Student: The target is Gmk from Clostridia: MDKIVCLVGESGSGKSTITELLEKEGYNYIQSYTTRKPRFEGEKGHIFIGDSNIAYINGTISKNELTSDVIAYTFFNGNHYWATKEQYQGKGISVYIIDPSGVKYLKEKVTDAETVVIYLKCDKEVRLLRMLKERDPKAVRDRLKNDREVFKIIQCDYVVDSNRKVEEILEDVKSIIGGEIFSIE

The starting nanobody is: EVQLVESGGGLVQAGGSLRLFCAASGFTVSKYLTAWLRQAPGKRREWVAMIFLLGSTNYADSVKDRFTISRDNAKNTVSLQMNSLKPEDTAIYFCAAHPLRARERTRFEIHWGQGTQVTVSS

Tutor: Every structure and outcome here is a computed prediction, with nothing measured in a lab.

Student: Numbering each chain sequentially, how does the nanobody mutant A97M+H98V+R107M fare? H98 rests against target I93, I181 and F182, while the others make no steady contact.

Tutor: It ranks far lower than the start, with no reliable pose. Losing the histidine ring may matter, but its effect isn't isolated.

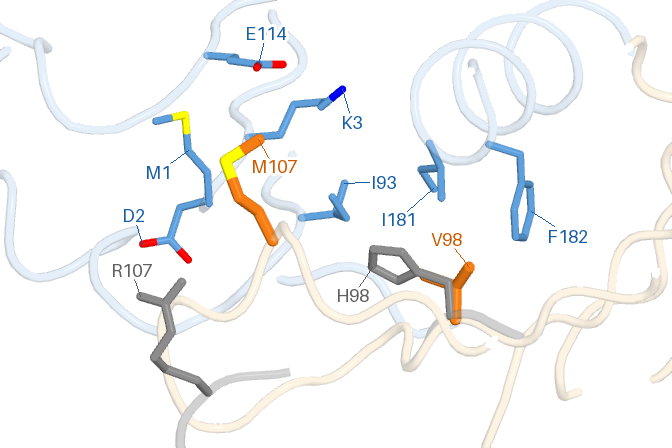
H98V+R107M on the earlier pose near target M1, I93 and F182, with old side chains gray, new ones orange and target residues blue. Dashes in these pictures mark polar contacts in a single prediction; the text counts only contacts that most of the models share.

Student: And L33I+L100V? L33 touches target F182; L100 meets target G26 and Y27 and shares a backbone hydrogen bond with I93.

Tutor: It ranks lower, and its placement is uncertain. Both new side chains branch closer to the backbone, which might disturb the fit at either site.

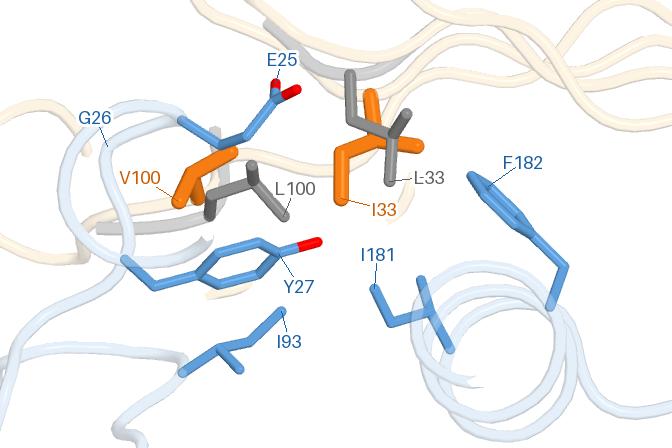
L33I+L100V beside target Y27, I93 and F182.

Student: What about L33Y+L100Y, at those same contacts?

Tutor: It is predicted to bind much more weakly. No clear pose emerges; perhaps tyrosine is too bulky for one or both positions.

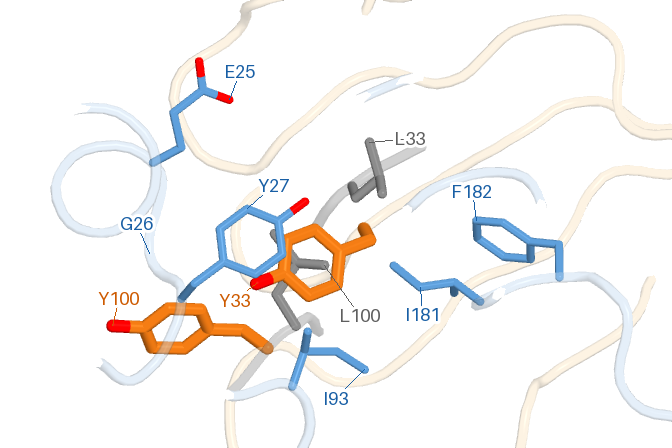
L33Y+L100Y beside target Y27, I93 and F182.

Student: How about H98L+F108W+I110V? Besides H98's contacts, F108 touches target G92, and I110 meets target I181 and F182.

Tutor: The calculation strongly disfavors it and cannot place it confidently. These CDR3 substitutions may disrupt packing over the target's hydrophobic patch.

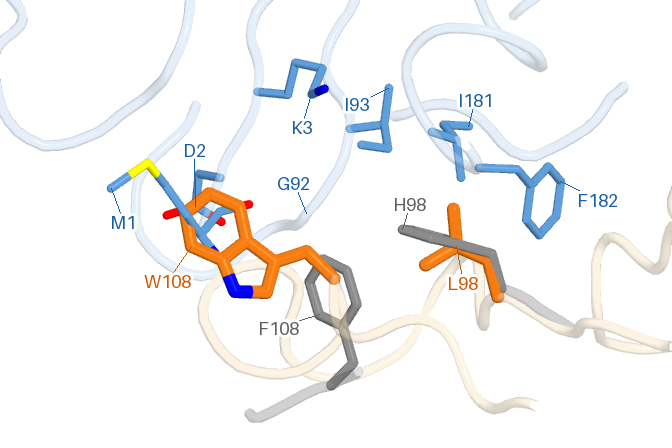
H98L+F108W on the earlier pose near target G92, I93 and F182.

Student: And L33R+F52Y+A96T? L33 and A96 contact target F182, while F52 lies against target E25, Y27 and K174.

Tutor: It underperforms by a wide margin in silico. The geometry is unresolved, but burying a charge beside target F182 would plausibly be costly.

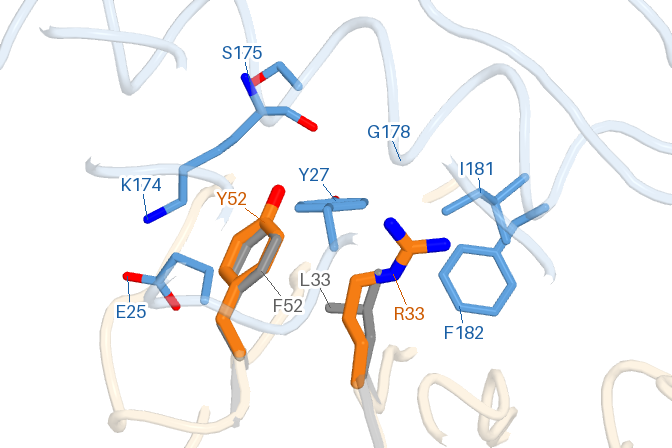
L33R+F52Y on the earlier pose near target E25, K174 and F182.

Student: What of H98L+L100I+A102N? H98 and L100 both reach target I93, and A102 touches target K91, their backbones hydrogen-bonded.

Tutor: It is predicted to destabilize the complex greatly, leaving no dependable pose. CDR3 may no longer line up with the target's backbone.

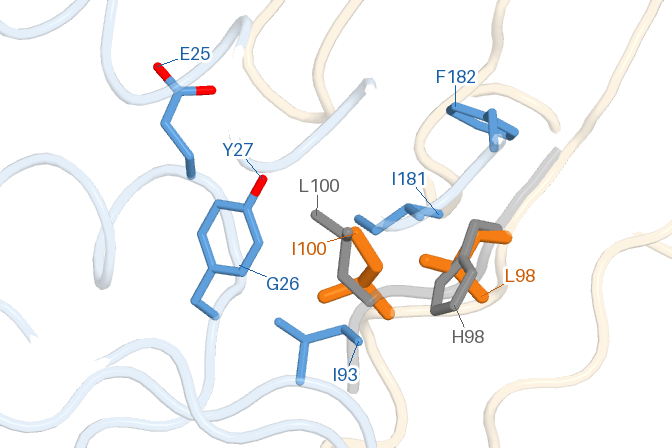
H98L+L100I on the earlier pose near target Y27, I93 and F182.

Student: And A96F+R101H? A96 touches target F182, and R101 lies along target Y27 and N28.

Tutor: It ranks far lower. The contacts are uncertain, though a ring replacing alanine could occupy space that target F182 needs.

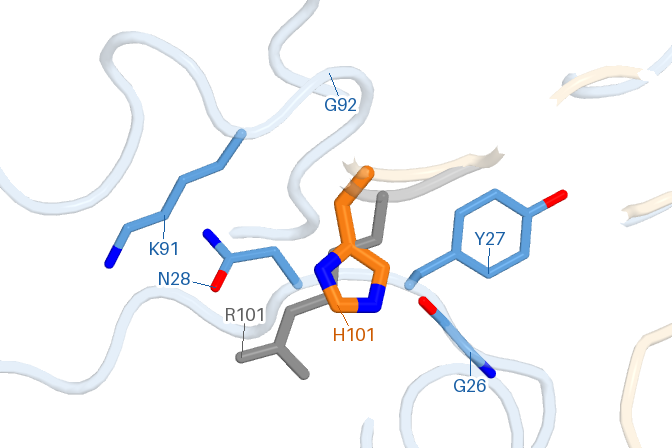
R101H near target G26, Y27 and N28.

Student: What does A35M+F52K do? A35 borders target F182, and F52 meets target E25, Y27 and K174.

Tutor: It is predicted to bind more weakly, without a settled pose. Methionine may crowd target F182, or the lost CDR2 ring may matter.

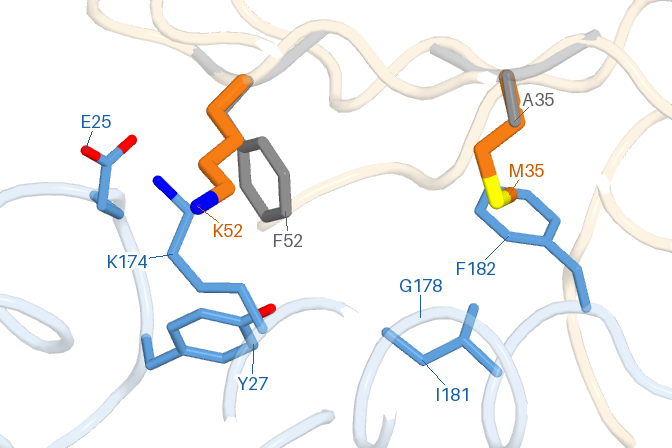
A35M+F52K on the earlier pose near target E25, K174 and F182.

Student: And M50T+L53D+R101Y? M50 covers target G178 and F182, L53 grazes target E25 and G26, and R101 meets target Y27 and N28.

Tutor: It is strongly disfavored by the calculation. There is no trustworthy pose, but threonine and aspartate would plausibly leave CDR2 less hydrophobic surface for packing.

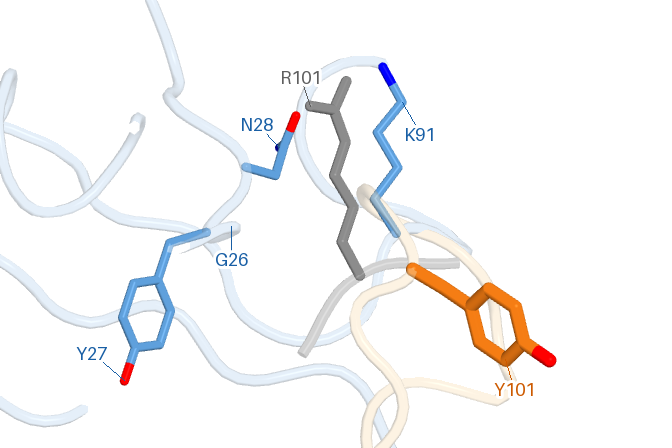
R101Y on the earlier pose near target Y27 and N28.

Student: How about K31D+R107G, in CDR1 and CDR3? Neither original residue contacts the target consistently.

Tutor: It ranks far higher and becomes the running best. Neither new residue makes steady contact, although binder F108 now reaches target D2. The contacts hardly explain so large a gain; reduced positive charge or a more pliable CDR3 might.

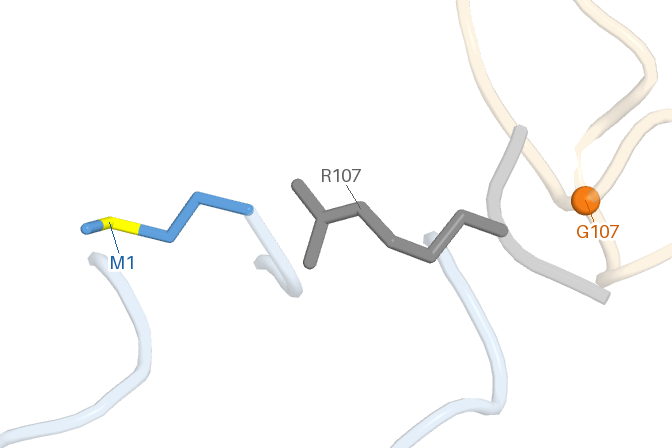
R107G with target M1.

Student: Building on that, what about L100V+I110L? L100 meets target G26, Y27 and I93; I110 touches target I181 and F182.

Tutor: It is predicted to bind more tightly and is carried forward. V100 preserves the packing and backbone hydrogen bond, while L110 keeps only target F182. Binder N58 loses its hydrogen bond to target E171's backbone. Leucine may fit position 110 better, but the contacts give no clear explanation.

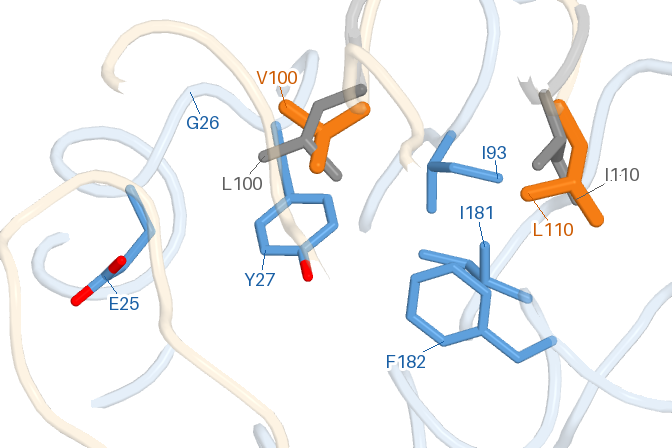
L100V+I110L beside target Y27, I93 and F182.

Student: And A35L+F52D? A35 borders target F182, and F52 now rests on target K174.

Tutor: It ranks far below the running best and cannot be placed reliably. As with A35M+F52K, crowding or loss of the ring could be responsible.

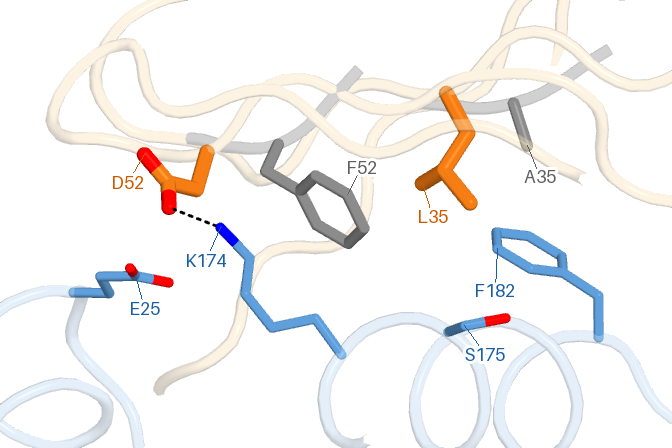
A35L+F52D near target K174 and F182.

Student: What about A35Q+F52Y, at those same contacts?

Tutor: It is predicted to destabilize the complex greatly, again with no clear pose. Since position 52 stays aromatic, enlarging A35 looks suspect, though tyrosine's hydroxyl could also interfere.

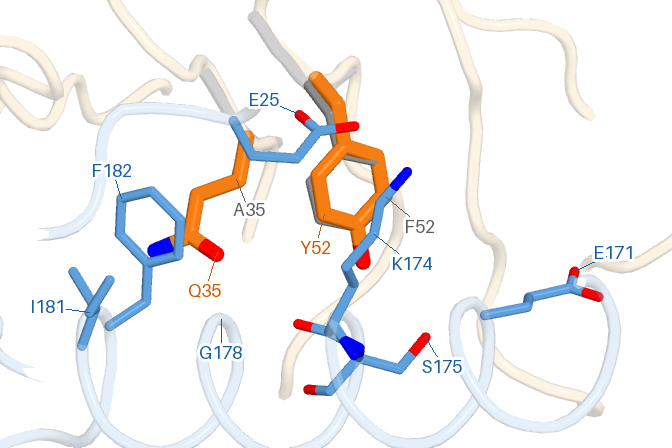
A35Q+F52Y on the earlier pose near target K174 and F182.

Student: And L53I+V100L+F108I? L53 grazes target E25 and G26, V100 meets target G26, Y27 and I93, and F108 now touches target M1, D2, G90 and G92.

Tutor: It outperforms the running best in silico and replaces it. I53 brushes target E25, L100 retains valine's contacts, and I108 touches target M1 and G92. Binder N58 regains its hydrogen bond to target E171. A smaller residue at 108 may settle more easily against the target's loops, but no substitution can be credited alone.

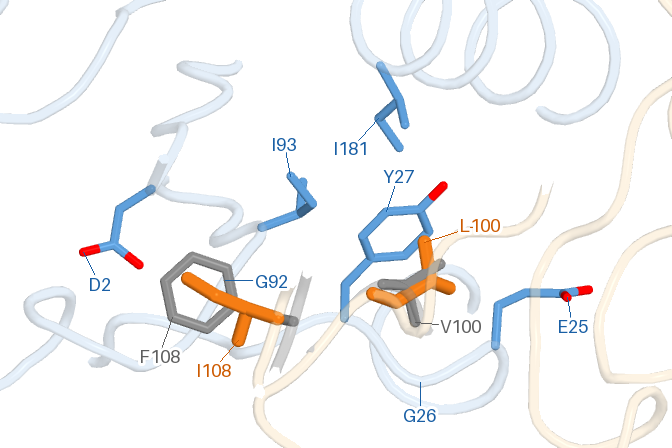
V100L+F108I beside target Y27, G92 and I93.

Student: How does N58H+H98V+L100V fare? N58 hydrogen-bonds to target E171 and S175, while H98 and L100 both contact target I93.

Tutor: The calculation strongly disfavors it, leaving its placement unclear. Valine was tolerated at 100 before, so the other substitutions are likelier causes.

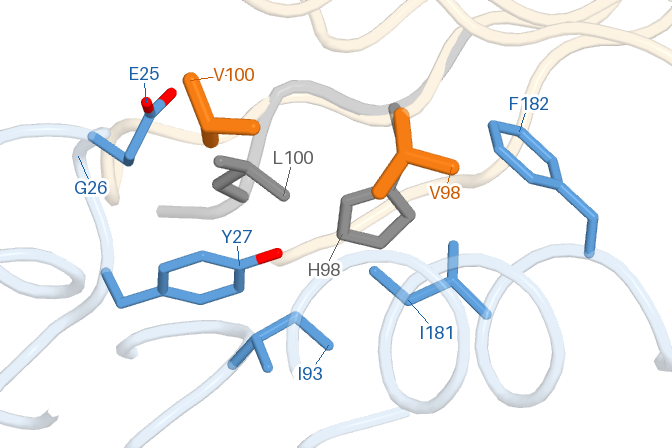
H98V+L100V on the earlier pose near target Y27, I93 and F182.

Student: And F52W+I108W+L110I? F52 touches target K174, I108 meets target M1 and G92, and L110 rests on target F182.

Tutor: It ranks far lower. W52 reaches target E25, K174 and I177, and W108 lies along target G90 to G92, hydrogen-bonding to G90's backbone. CDR2 also gains hydrogen bonds to target E25. However, I110 only skims target I181 and F182, and binder L100 and R101 lose their hydrogen bonds to target I93 and G26, respectively. The larger rings may push CDR3 out of register.

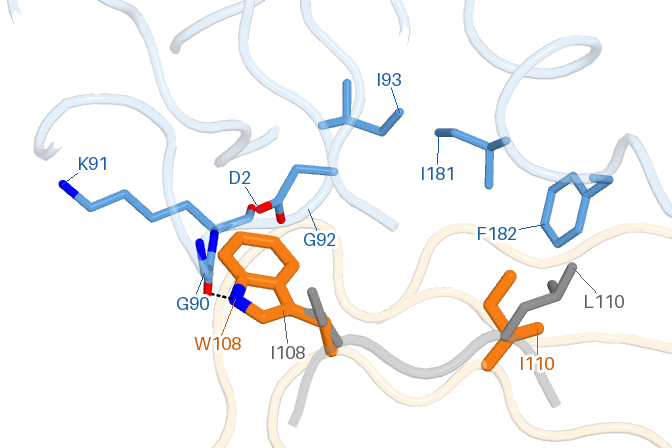
I108W+L110I near target G90, G92 and F182.

Student: What about L33K+I53V+S56R? L33 touches target F182, I53 brushes target E25, and S56 hydrogen-bonds to target K174.

Tutor: It is predicted to bind much more weakly, with no dependable pose. Added positive charge may suit neither the target's nonpolar F182 nor its positive K174.

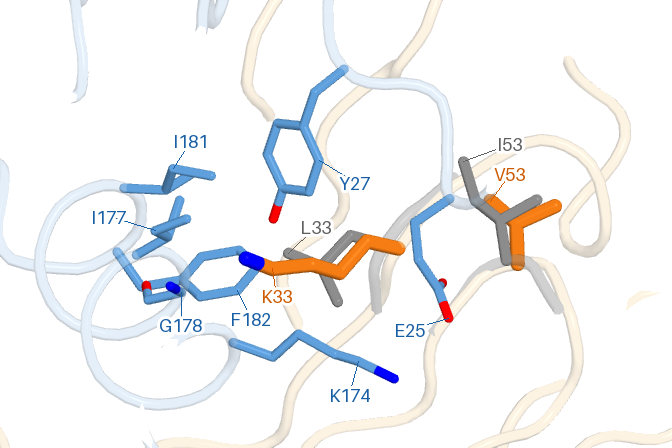
L33K+I53V on the earlier pose near target E25 and F182.

Student: And L33F+L110I, where both leucines contact target F182?

Tutor: It underperforms greatly in silico. F33 and I110 both touch target I181 and F182, and F33 also reaches target G178, so lost contacts don't explain it. Earlier designs accommodated I110, which hints that the ring fits poorly.

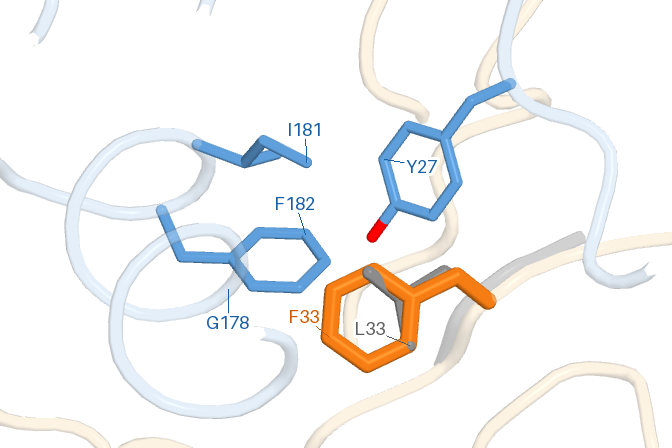
L33F beside target G178, I181 and F182.

Student: Which design is best overall?

Tutor: The one carrying K31D+L53I+R107G+F108I+I110L, with leucine restored at 100. It ranks far above the start and has a confidently predicted interface: EVQLVESGGGLVQAGGSLRLFCAASGFTVSDYLTAWLRQAPGKRREWVAMIFILGSTNYADSVKDRFTISRDNAKNTVSLQMNSLKPEDTAIYFCAAHPLRARERTGIELHWGQGTQVTVSS

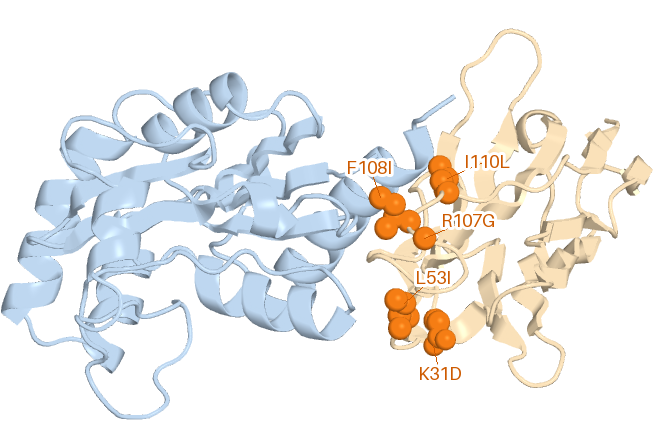
The final complex, with the target pale blue, the binder pale orange and side chains differing from the start as orange spheres.

Student: What does this target want from a binder?

Tutor: The predictions favor a snug, largely nonpolar pocket around the target's helical F182, formed by binder L33, A35, L37, M50, A96, H98 and L110. They favor keeping alanine at 35 and 96, leucine at 33 and histidine at 98.

Nearby, leucine or valine at binder position 100 covers target G26 and Y27 and pairs with I93's backbone, while binder R101 hydrogen-bonds to target G26. In CDR2, F52 rests on target K174, and the small polar S56 and N58 hydrogen-bond to the target helix at E171, K174 and S175. Away from direct contact, binder D31 and G107 are favored together.

Mutants that enlarge the pocket's residues, put charge at 33, replace F52 or place tryptophan at 108 rank lower. Each combines several substitutions, so these preferences are inferences, but they suggest avoiding extra bulk even when it adds contacts.